Side-chain edits in a nanobody against a cyclic di-GMP phosphodiesterase

The target was a cyclic di-GMP phosphodiesterase, possibly just one domain of the enzyme. The modelled site covered parts of two helices and the adjoining loops and strands.

Target sequence: MSNNSGNVRTLLLVDDDQDDQEFFKLALAEIKEPVCCITADNGQEALDQLAMHMYYPDLIFLDMNMPLMNGFKFLERIKDIDHLKHIPVIVYSTSNEPGEISNAKSMGAIDYITKPTKLADLCKLLISVLDKRMKP

Starting nanobody: QLQLVESGGGLVQAGGSLRLSCTASGRTAAMGWFRQGPGKEREFVALISVEDGSTYYADSVKGRFTISRDNAKNTLYLQMNSLKSEDTAVYYCGALLSSSSYYHYTIYWGKGTRVTVSS

Predicted complex (target, then binder):
């Protein structure tokens, strides 16, 4: 029973910060879009779950600063797995350093987003991403 | 509780072959092989869907490894051919229960079986 849920779009958020996970989910609840959000606390956990085909997200939001498997390593590893390498990945990070942005995109991230600090800003960002990347 | 028992590991020379087995104690939705080499992170090797038999492989093992399953025996196999020294690792069987929670999925792991490929 691990389909893409037909009419419901699925997001994966990979982020070791529980407060950031909760903030992200709060914003999703506020915008009232029919989107399922799955979370993973680190890159290794996310990669293991994805590799096992536990779910197939329409989009991955990936934090770069994680202890067990950093975001660059995650991007590298996901490309080595045929059934996963085409899932779009957005880097979602507190950093806005140009070198990090450029490196993430060269490794296959489709976008790089600096984490908003205000709920209203995150809601606007999520609406824009969902409209652009995850049409109903 | 789902229990997974791997077997078939051992010492083998480069270019050789080895066949791993994993028996699950209950129903699974998917089963797969992972491995962890010395000083390395665990990595995906192969997956088979219990529902439709679809198979998936890491690029590093394609063409050399074949995953299969005996549904009657609830047993997962990994046939490893043309073994290389970089295939040296502890190999873990991983499995999903048929009714995992939607928000937090749990992979059940075996204790692992060691494969050593000598040059």
């Amino acid at each position: 029973m691990s389909n893409n849920s037909g009419n419901v779009r699925t997001l994966l958020l990979v982020d070791d910060d529980q407060d950031d996970q909760e903030f992200f989910k709060l914003a999703l609840a506020e915008i009232k879009e029919p989107v399922c959000c799955i979370t993973a606390d680190n890159g290794q956990e996310a990669l293991d779950q994805l590799a096992m085909h536990m779910y197939y997200p329409d989009l991955i939001f990936l934090d770069m600063n994680m202890p067990l498997m950093n975001g660059f390593k995650f991007l590298e590893r996901i490309k080595d797995i045929d059934h996963l390498k085409h899932i779009p990945v957005i880097v979602y990070s507190t950093s806005n350093e140009p070198g990090e942005i450029s490196n993430a995109k060269s490794m296959g991230a489709i976008d790089y987003i600096t984490k908003p600090t205000k709920l209203a800003d995150l809601c606007k960002l999520l609406i824009s991403v969902l409209d652009k990347r995850m049409k109903p | 509780q789902l229990q997974l028992v791997e077997s078939g590991g051992g010492l083998v020379q480069a270019g050789g072959s080895l066949r791993l087995s994993c028996t699950a104690s209950g129903r699974t939705a998917a089963m797969g092989w992972f491995r962890q080499g010395p000083g390395k992170e665990r990595e995906f090797v192969a997956l088979i869907s219990v529902e439709d038999g679809s198979t998936y492989y890491a690029d590093s093992v394609k063409g050399r490894f074949t995953i299969s399953r005996d549904n009657a025996k609830n047993t997962l196999y990994l046939q490893m051919n043309s073994l290389k020294s970089e295939d040296t690792a502890v190999y873990y069987c991983g499995a999903l229960l048929s009714s995992s929670s939607y928000y937090h999925y749990t992979i059940y792991w075996g204790k692992g079986t060691r494969v050593t490929v000598s040059s």

Numbering runs sequentially along each chain and follows no antibody scheme. All structures and binding effects here were computed, not measured.

At the centre of the site, target Ala51, Met52, His53 and Met54 formed a largely nonpolar patch, covered by binder Phe34, Phe44, Leu47, Leu96 and Ile107. Beside it, binder Glu41 and Arg42 formed salt bridges with target Arg77 and Asp48, respectively. Each round edited the running best, initially this design, and was judged against it.

In round 1, Ala30Pro + Tyr103Arg was predicted to be harmful. Binder Ala30, in the CDR1 loop, had grazed target Met52, while Tyr103 in CDR3 had brushed target residues Cys36 to Thr39. The variant could not be placed reliably on the target, and neither edit could be blamed alone.

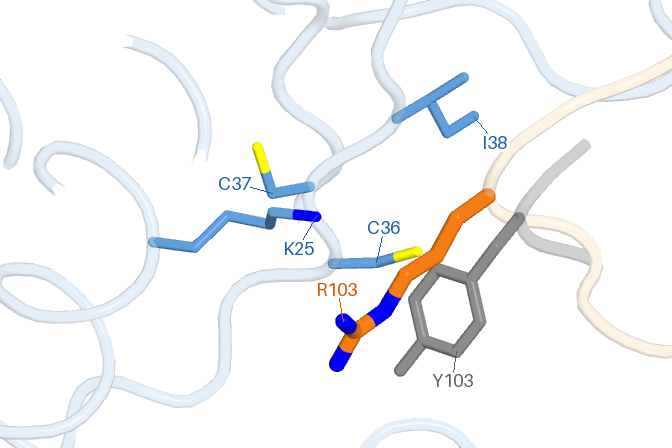
Tyr103Arg is shown with the old side chain in gray, the new one in orange, and target Lys25, Cys36, Cys37 and Ile38 in blue. Each close-up shows one of several predicted models, with close polar atoms joined by dashes; the discussion ignores those that don't recur across predictions.

Round 2 tried Tyr102Gly + Ile107Val, and predicted binding was reduced. In CDR3, Tyr102 had rested on target Cys36, and Ile107 on target Asp48, Gln49, Met52 and Met54. Both edits removed packing surface, a possible reason why no dependable pose emerged.

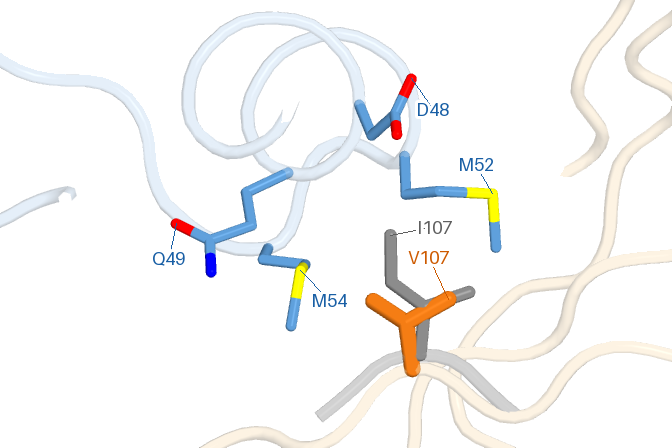
Ile107Val is overlaid on the earlier pose beside target Asp48, Gln49, Met52 and Met54.

His104Ile, in round 3, was disfavored by the calculation. This CDR3 histidine had only skimmed target Thr39, too little contact to explain why the variant's placement became uncertain.

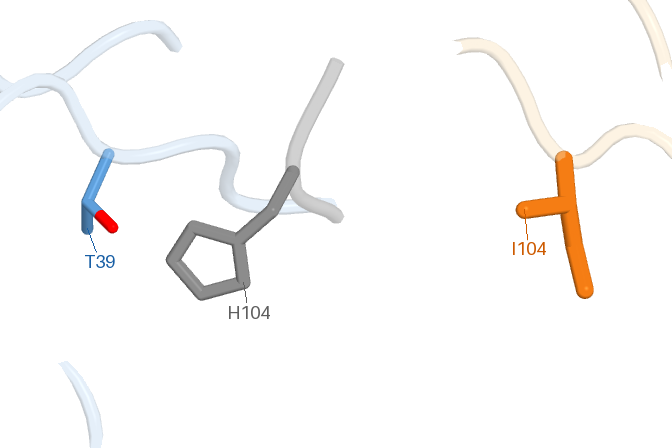
His104Ile is overlaid on the earlier pose near target Thr39.

Round 4's Gly94Ser + Ile107Tyr was predicted to destabilize the complex. Binder Gly94, at the base of CDR3, had just reached target Met52, which binder Ile107 also contacted. Two larger, more polar residues may have crowded the methionine, though there was no trustworthy pose to check.

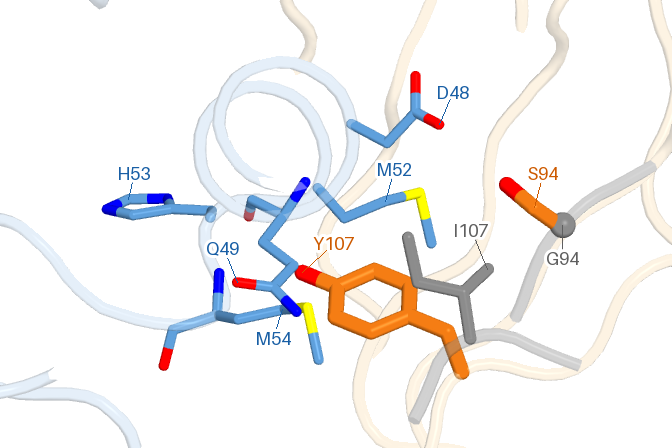
Gly94Ser + Ile107Tyr is overlaid on the earlier pose with target Asp48, Gln49 and Met52 to Met54.

For Leu47Trp, in round 5, the predicted effect was negative. The leucine, just before CDR2, had lain against target Met52 and His53. The variant had no clear binding position, perhaps because the indole ring was too bulky.

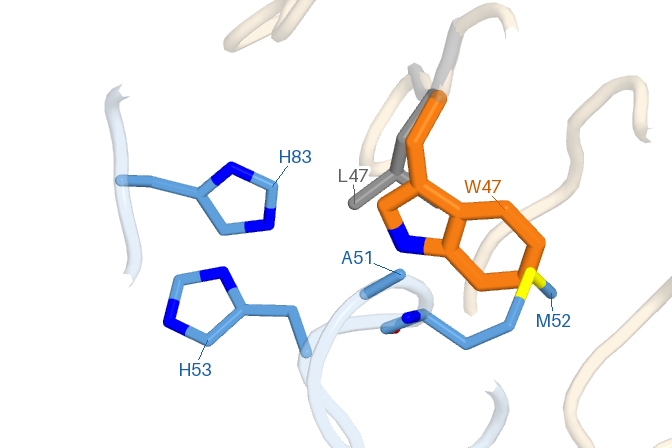
Leu47Trp is overlaid on the earlier pose among target Ala51, Met52, His53 and His83.

Round 6 introduced Leu96Glu + Ile107Thr, which reduced predicted binding. Both original CDR3 side chains had contacted target Met54. Polar replacements would plausibly cover a methionine less well, but their contacts could not be modelled with confidence.

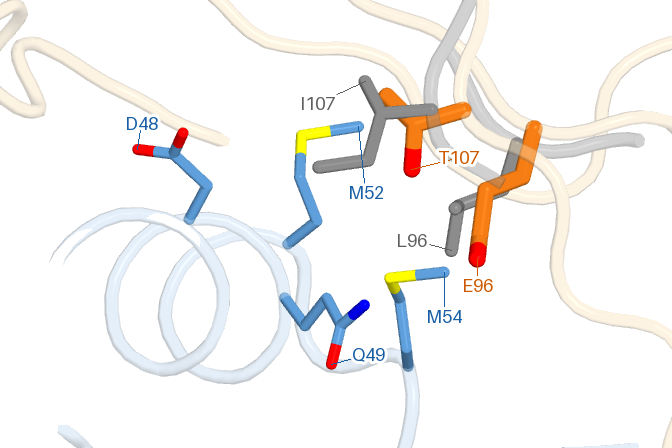
Leu96Glu + Ile107Thr is overlaid on the earlier pose by target Asp48, Gln49, Met52 and Met54.

In round 7, Ala30Tyr + Leu47Phe was predicted to be harmful. Both positions had bordered target Met52, where two added rings may have been hard to accommodate. The variant's pose was unresolved.

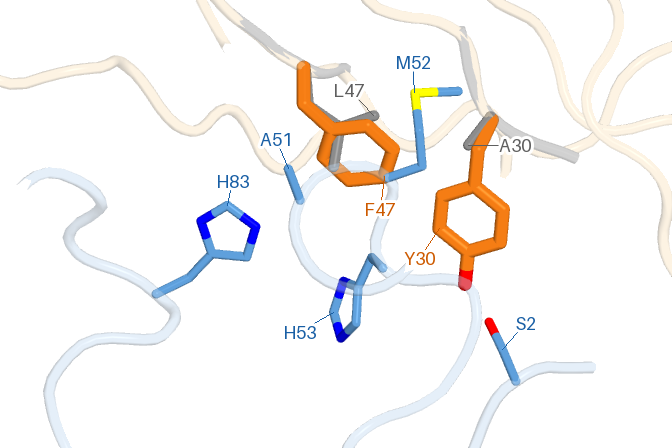
Ala30Tyr + Leu47Phe is overlaid on the earlier pose near target Ala51, Met52, His53 and His83.

With Glu51Ser, in round 8, predicted binding was essentially unchanged. Neither side chain at this CDR2 position made a lasting contact with the target, and the edit was not kept.

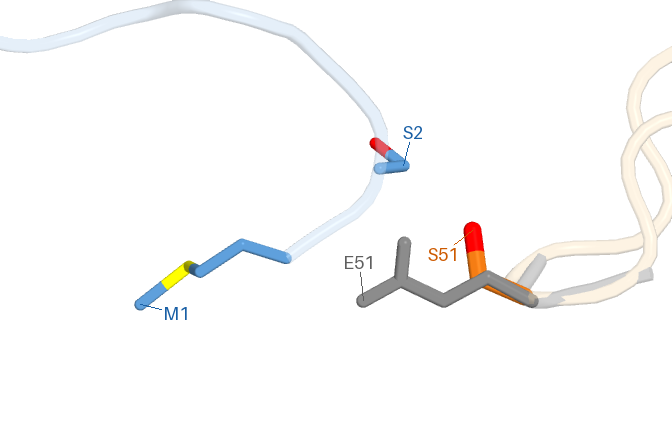
Glu51Ser is shown with target Met1 and Ser2, with the old binder overlaid on the new pose.

Round 9 tested Ala95Tyr, which the calculation disfavored. The alanine, at the start of CDR3, had lightly touched target Met52. A tyrosine may not have fitted there, and no reliable pose was found. The starting design remained the running best.

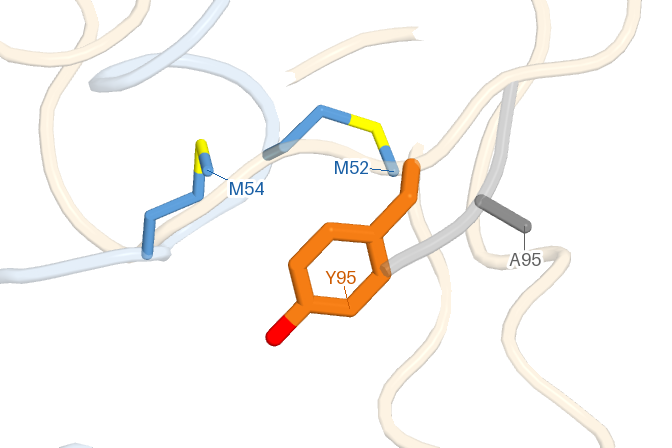
Ala95Tyr is overlaid on the earlier pose beside target Met52 and Met54.

In round 10, His104Arg + Tyr105Ser greatly improved predicted binding and became the running best. Where the histidine had hardly reached target Thr39, Arg104 hydrogen-bonded to it and formed a salt bridge with target Asp41. Binder Tyr105 had packed against target Ile38, Gln49, Met54 and Tyr55, with a backbone hydrogen bond to that glutamine, whereas Ser105 only brushed target Gln49 and Met54. A long, positive side chain suits this acidic edge, and the smaller serine may have let the loop settle, but the two contributions were not separated.

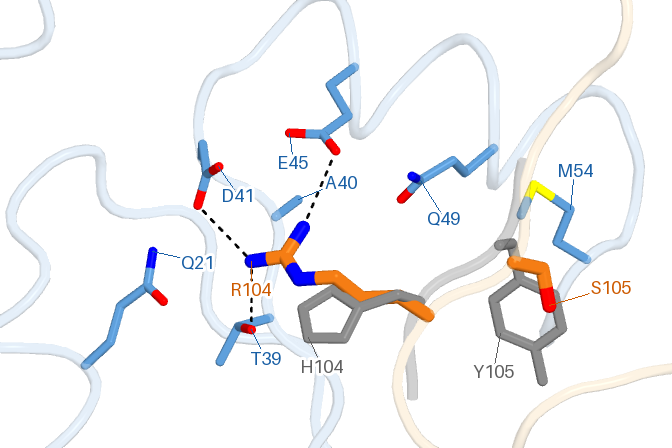
His104Arg + Tyr105Ser is shown with target Thr39, Asp41, Glu45, Gln49 and Met54.

Gly94Ala, in round 11, was predicted to be helpful and was carried forward. The added methyl group turned a glancing contact with target Met52 into packing, probably by filling a small gap. Nearby contacts rearranged: binder Ser49 and Tyr56 gained target Met54, binder Leu47 and Tyr56 released target His53, and binder Leu96 moved from target Met54 to His53.

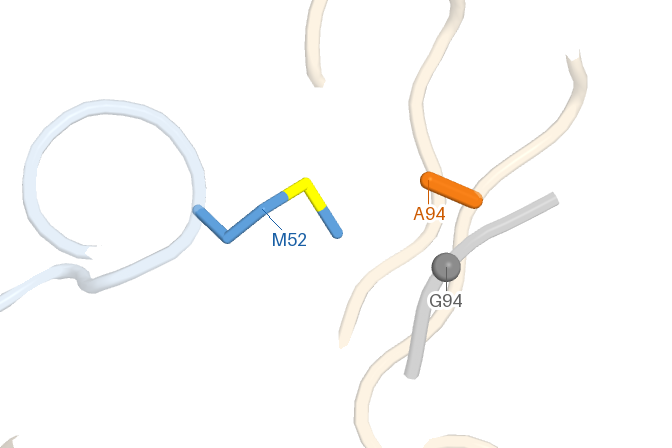
Gly94Ala is shown beside target Met52.

Round 12's Ala30Gln + Tyr103Gln was predicted to stabilize the complex, and both edits joined the running best. Reaching farther than alanine, Gln30 hydrogen-bonded to the backbone of target Met52 and lay against target Met54. Position 103 traded the packing it had by then acquired on target Leu12, Ile38 and Gln49 for a hydrogen bond from its own backbone to target His53. Binder Tyr102 gained target Leu12, Leu50 and His53, apparently taking over the vacated surface. These gains seem to have outweighed losing a salt bridge from binder Glu43 to target Arg77 and a hydrogen bond from binder Arg104 to the backbone of target Thr39.

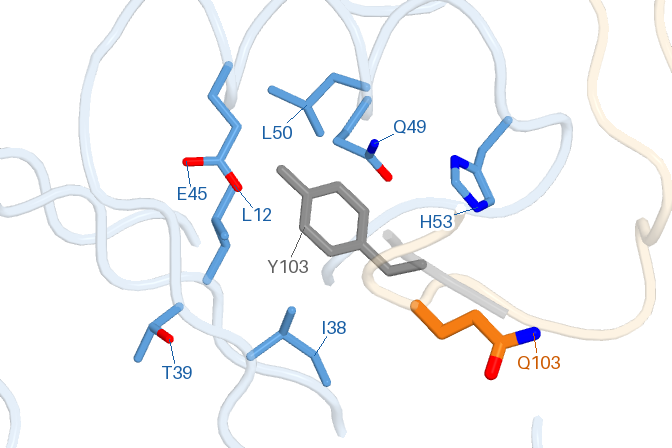
Tyr103Gln is shown among target Leu12, Ile38, Gln49, Leu50 and His53.

For Gln30Trp + Gln103Asn, in round 13, the predicted effect was strongly negative. Trp30 leaned on target His53 without glutamine's hydrogen bond to the target backbone, and Asn103 held no steady contact. The pose shifted, with binder Ser49 and Tyr56 losing target Met54 and binder Leu96 losing target Met52. The large ring may have displaced the binder, although either edit could have contributed.

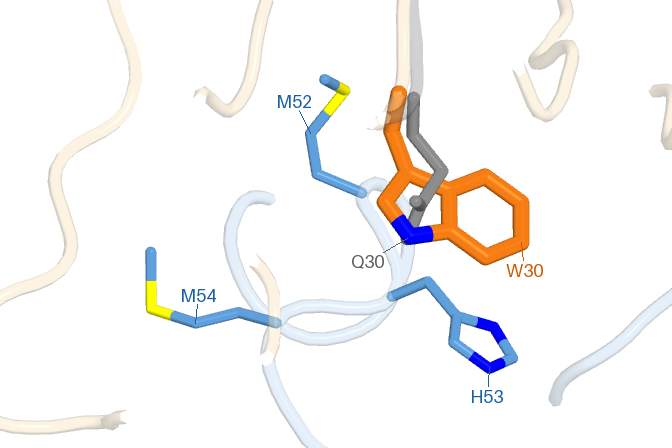
Gln30Trp is shown with target Met52, His53 and Met54.

Round 14 combined Leu47Tyr + Ile107Lys, and predicted binding was sharply reduced. Binder Leu47 had contacted target Met52 and His83, and binder Ile107 had covered target Asp48, Gln49 and Met52. Lysine might seem a natural partner for the aspartate, but no convincing pose formed. As with earlier edits at these positions, the methionine's surroundings seemed to suit the original aliphatic shapes.

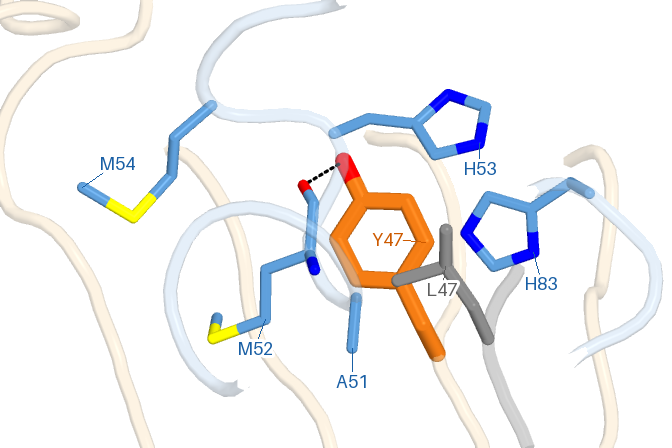
Leu47Tyr is shown with target Ala51 to Met54 and His83.

Arg104Ser + Ile107Leu, in round 15, was strongly disfavored by the calculation. Serine lost the arginine's hydrogen bond to target Thr39 and its salt bridges, which by then reached both target Asp41 and Glu45. Leu107 kept target Asp48 and Met52 but lost Gln49. The binder shifted, its Gln30 losing target Met52 and Met54 and its Ser49 also leaving the latter. The missing charge is a plausible cause, but leucine's different branching may also have mattered.

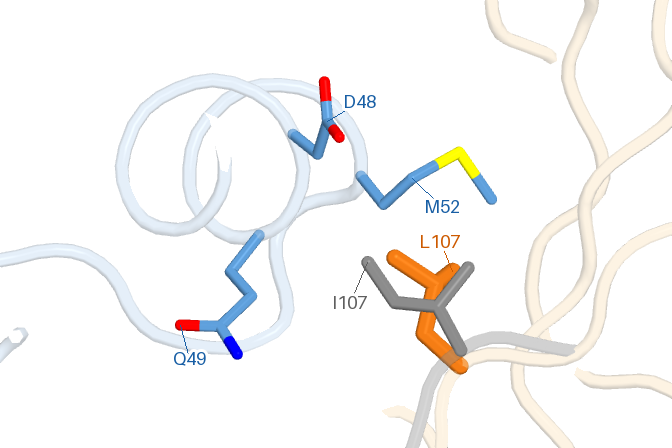
Ile107Leu is shown beside target Asp48, Gln49 and Met52.

In round 16, Gln30Asn + Gln103Phe was predicted to destabilize the complex. The shorter Asn30 kept the hydrogen bond to the backbone of target Met52 but lost the packing on Met54. Phe103 gave up the bond to target His53 and covered target Leu12, Ile38, Gln49 and Leu50, while binder Tyr102 lost much of that surface, suggesting that the two rings competed for it. Binder Arg104 regained its bond to the backbone of target Thr39, which evidently did not compensate.

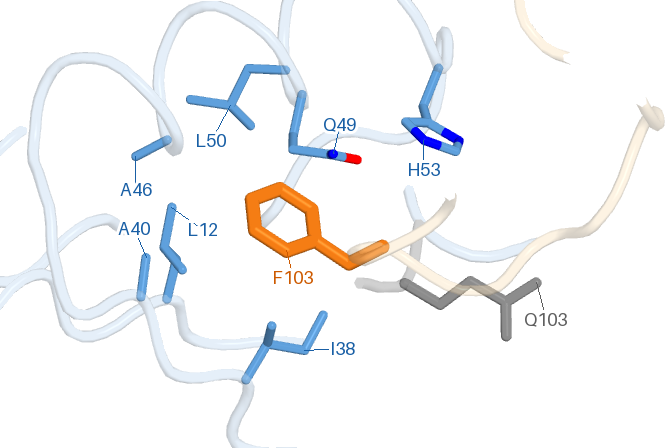
Gln103Phe is shown among target Leu12, Ile38, Gln49, Leu50 and His53.

Round 17 tried Tyr56Met + Leu96His, which was predicted to be very harmful. Binder position 56, just after CDR2, kept target His83 but swapped Met54 for His53. Position 96 moved from target Met52 and His53 to Met54. Binder Gln30 lost its hydrogen bond and, like binder Ser49, its hold on target Met54. The contacts partly reverted to the starting pattern, suggesting that one or both original side chains supported the later arrangement.

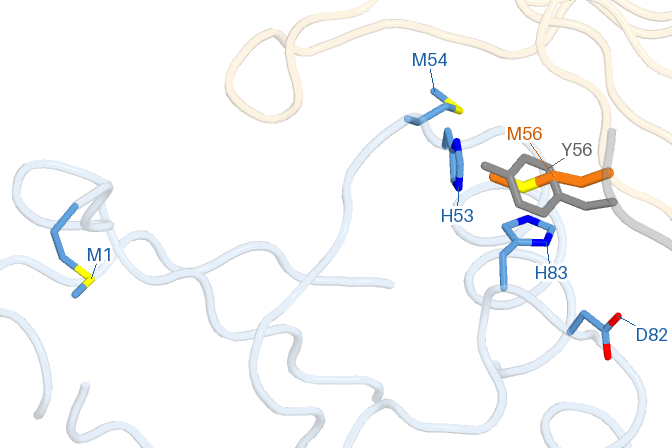
Tyr56Met is shown with target His53, Met54, Asp82 and His83.

The best design overall came from round 12 and carried Ala30Gln + Gly94Ala + Tyr103Gln + His104Arg + Tyr105Ser. Its predicted binding was greatly improved over the start, and its interface was modelled with confidence.

Its sequence was: QLQLVESGGGLVQAGGSLRLSCTASGRTAQMGWFRQGPGKEREFVALISVEDGSTYYADSVKGRFTISRDNAKNTLYLQMNSLKSEDTAVYYCAALLSSSSYQRSTIYWGKGTRVTVSS

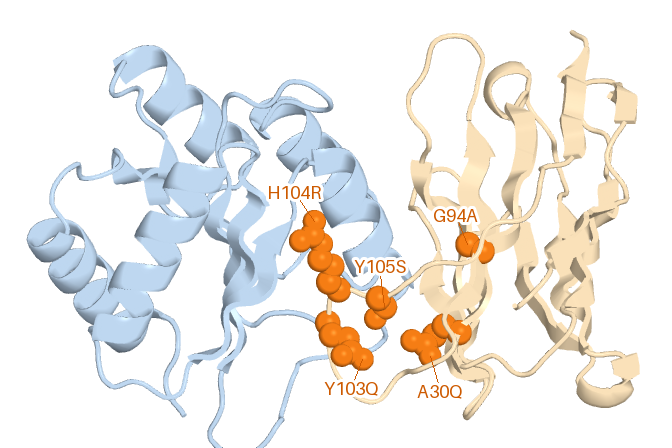
The whole final complex is shown with the target in pale blue, the binder in pale orange and the side chains that differ from the start as orange spheres.

The predictions favored a binder that enclosed target Met52 in closely fitting nonpolar side chains: Phe34, Leu47, Ala94, Leu96 and Ile107. Binder Gln30 was long enough both to hydrogen-bond to the target backbone and to join binder Ser49 and Tyr56 around target Met54. At the edges, the favored design matched charges, with binder Arg104 facing target Asp41 and Glu45, and the unedited binder Glu41 and Arg42 retaining their salt bridges. It also had polar Gln103 and small Ser105, with binder Tyr102 occupying the hydrophobic surface around target Leu12, Ile38 and Leu50.

The calculations disfavored variants with aromatic rings at binder positions 30, 47 or 95, a ring restored at 103, isoleucine or serine at 104, or any tested replacement of binder Tyr56, Leu96 or Ile107. Most of these edits came in pairs, so the clearest single-position lessons from the predictions were to prefer alanine over glycine at 94 and to avoid tryptophan at 47, tyrosine at 95 and isoleucine at 104.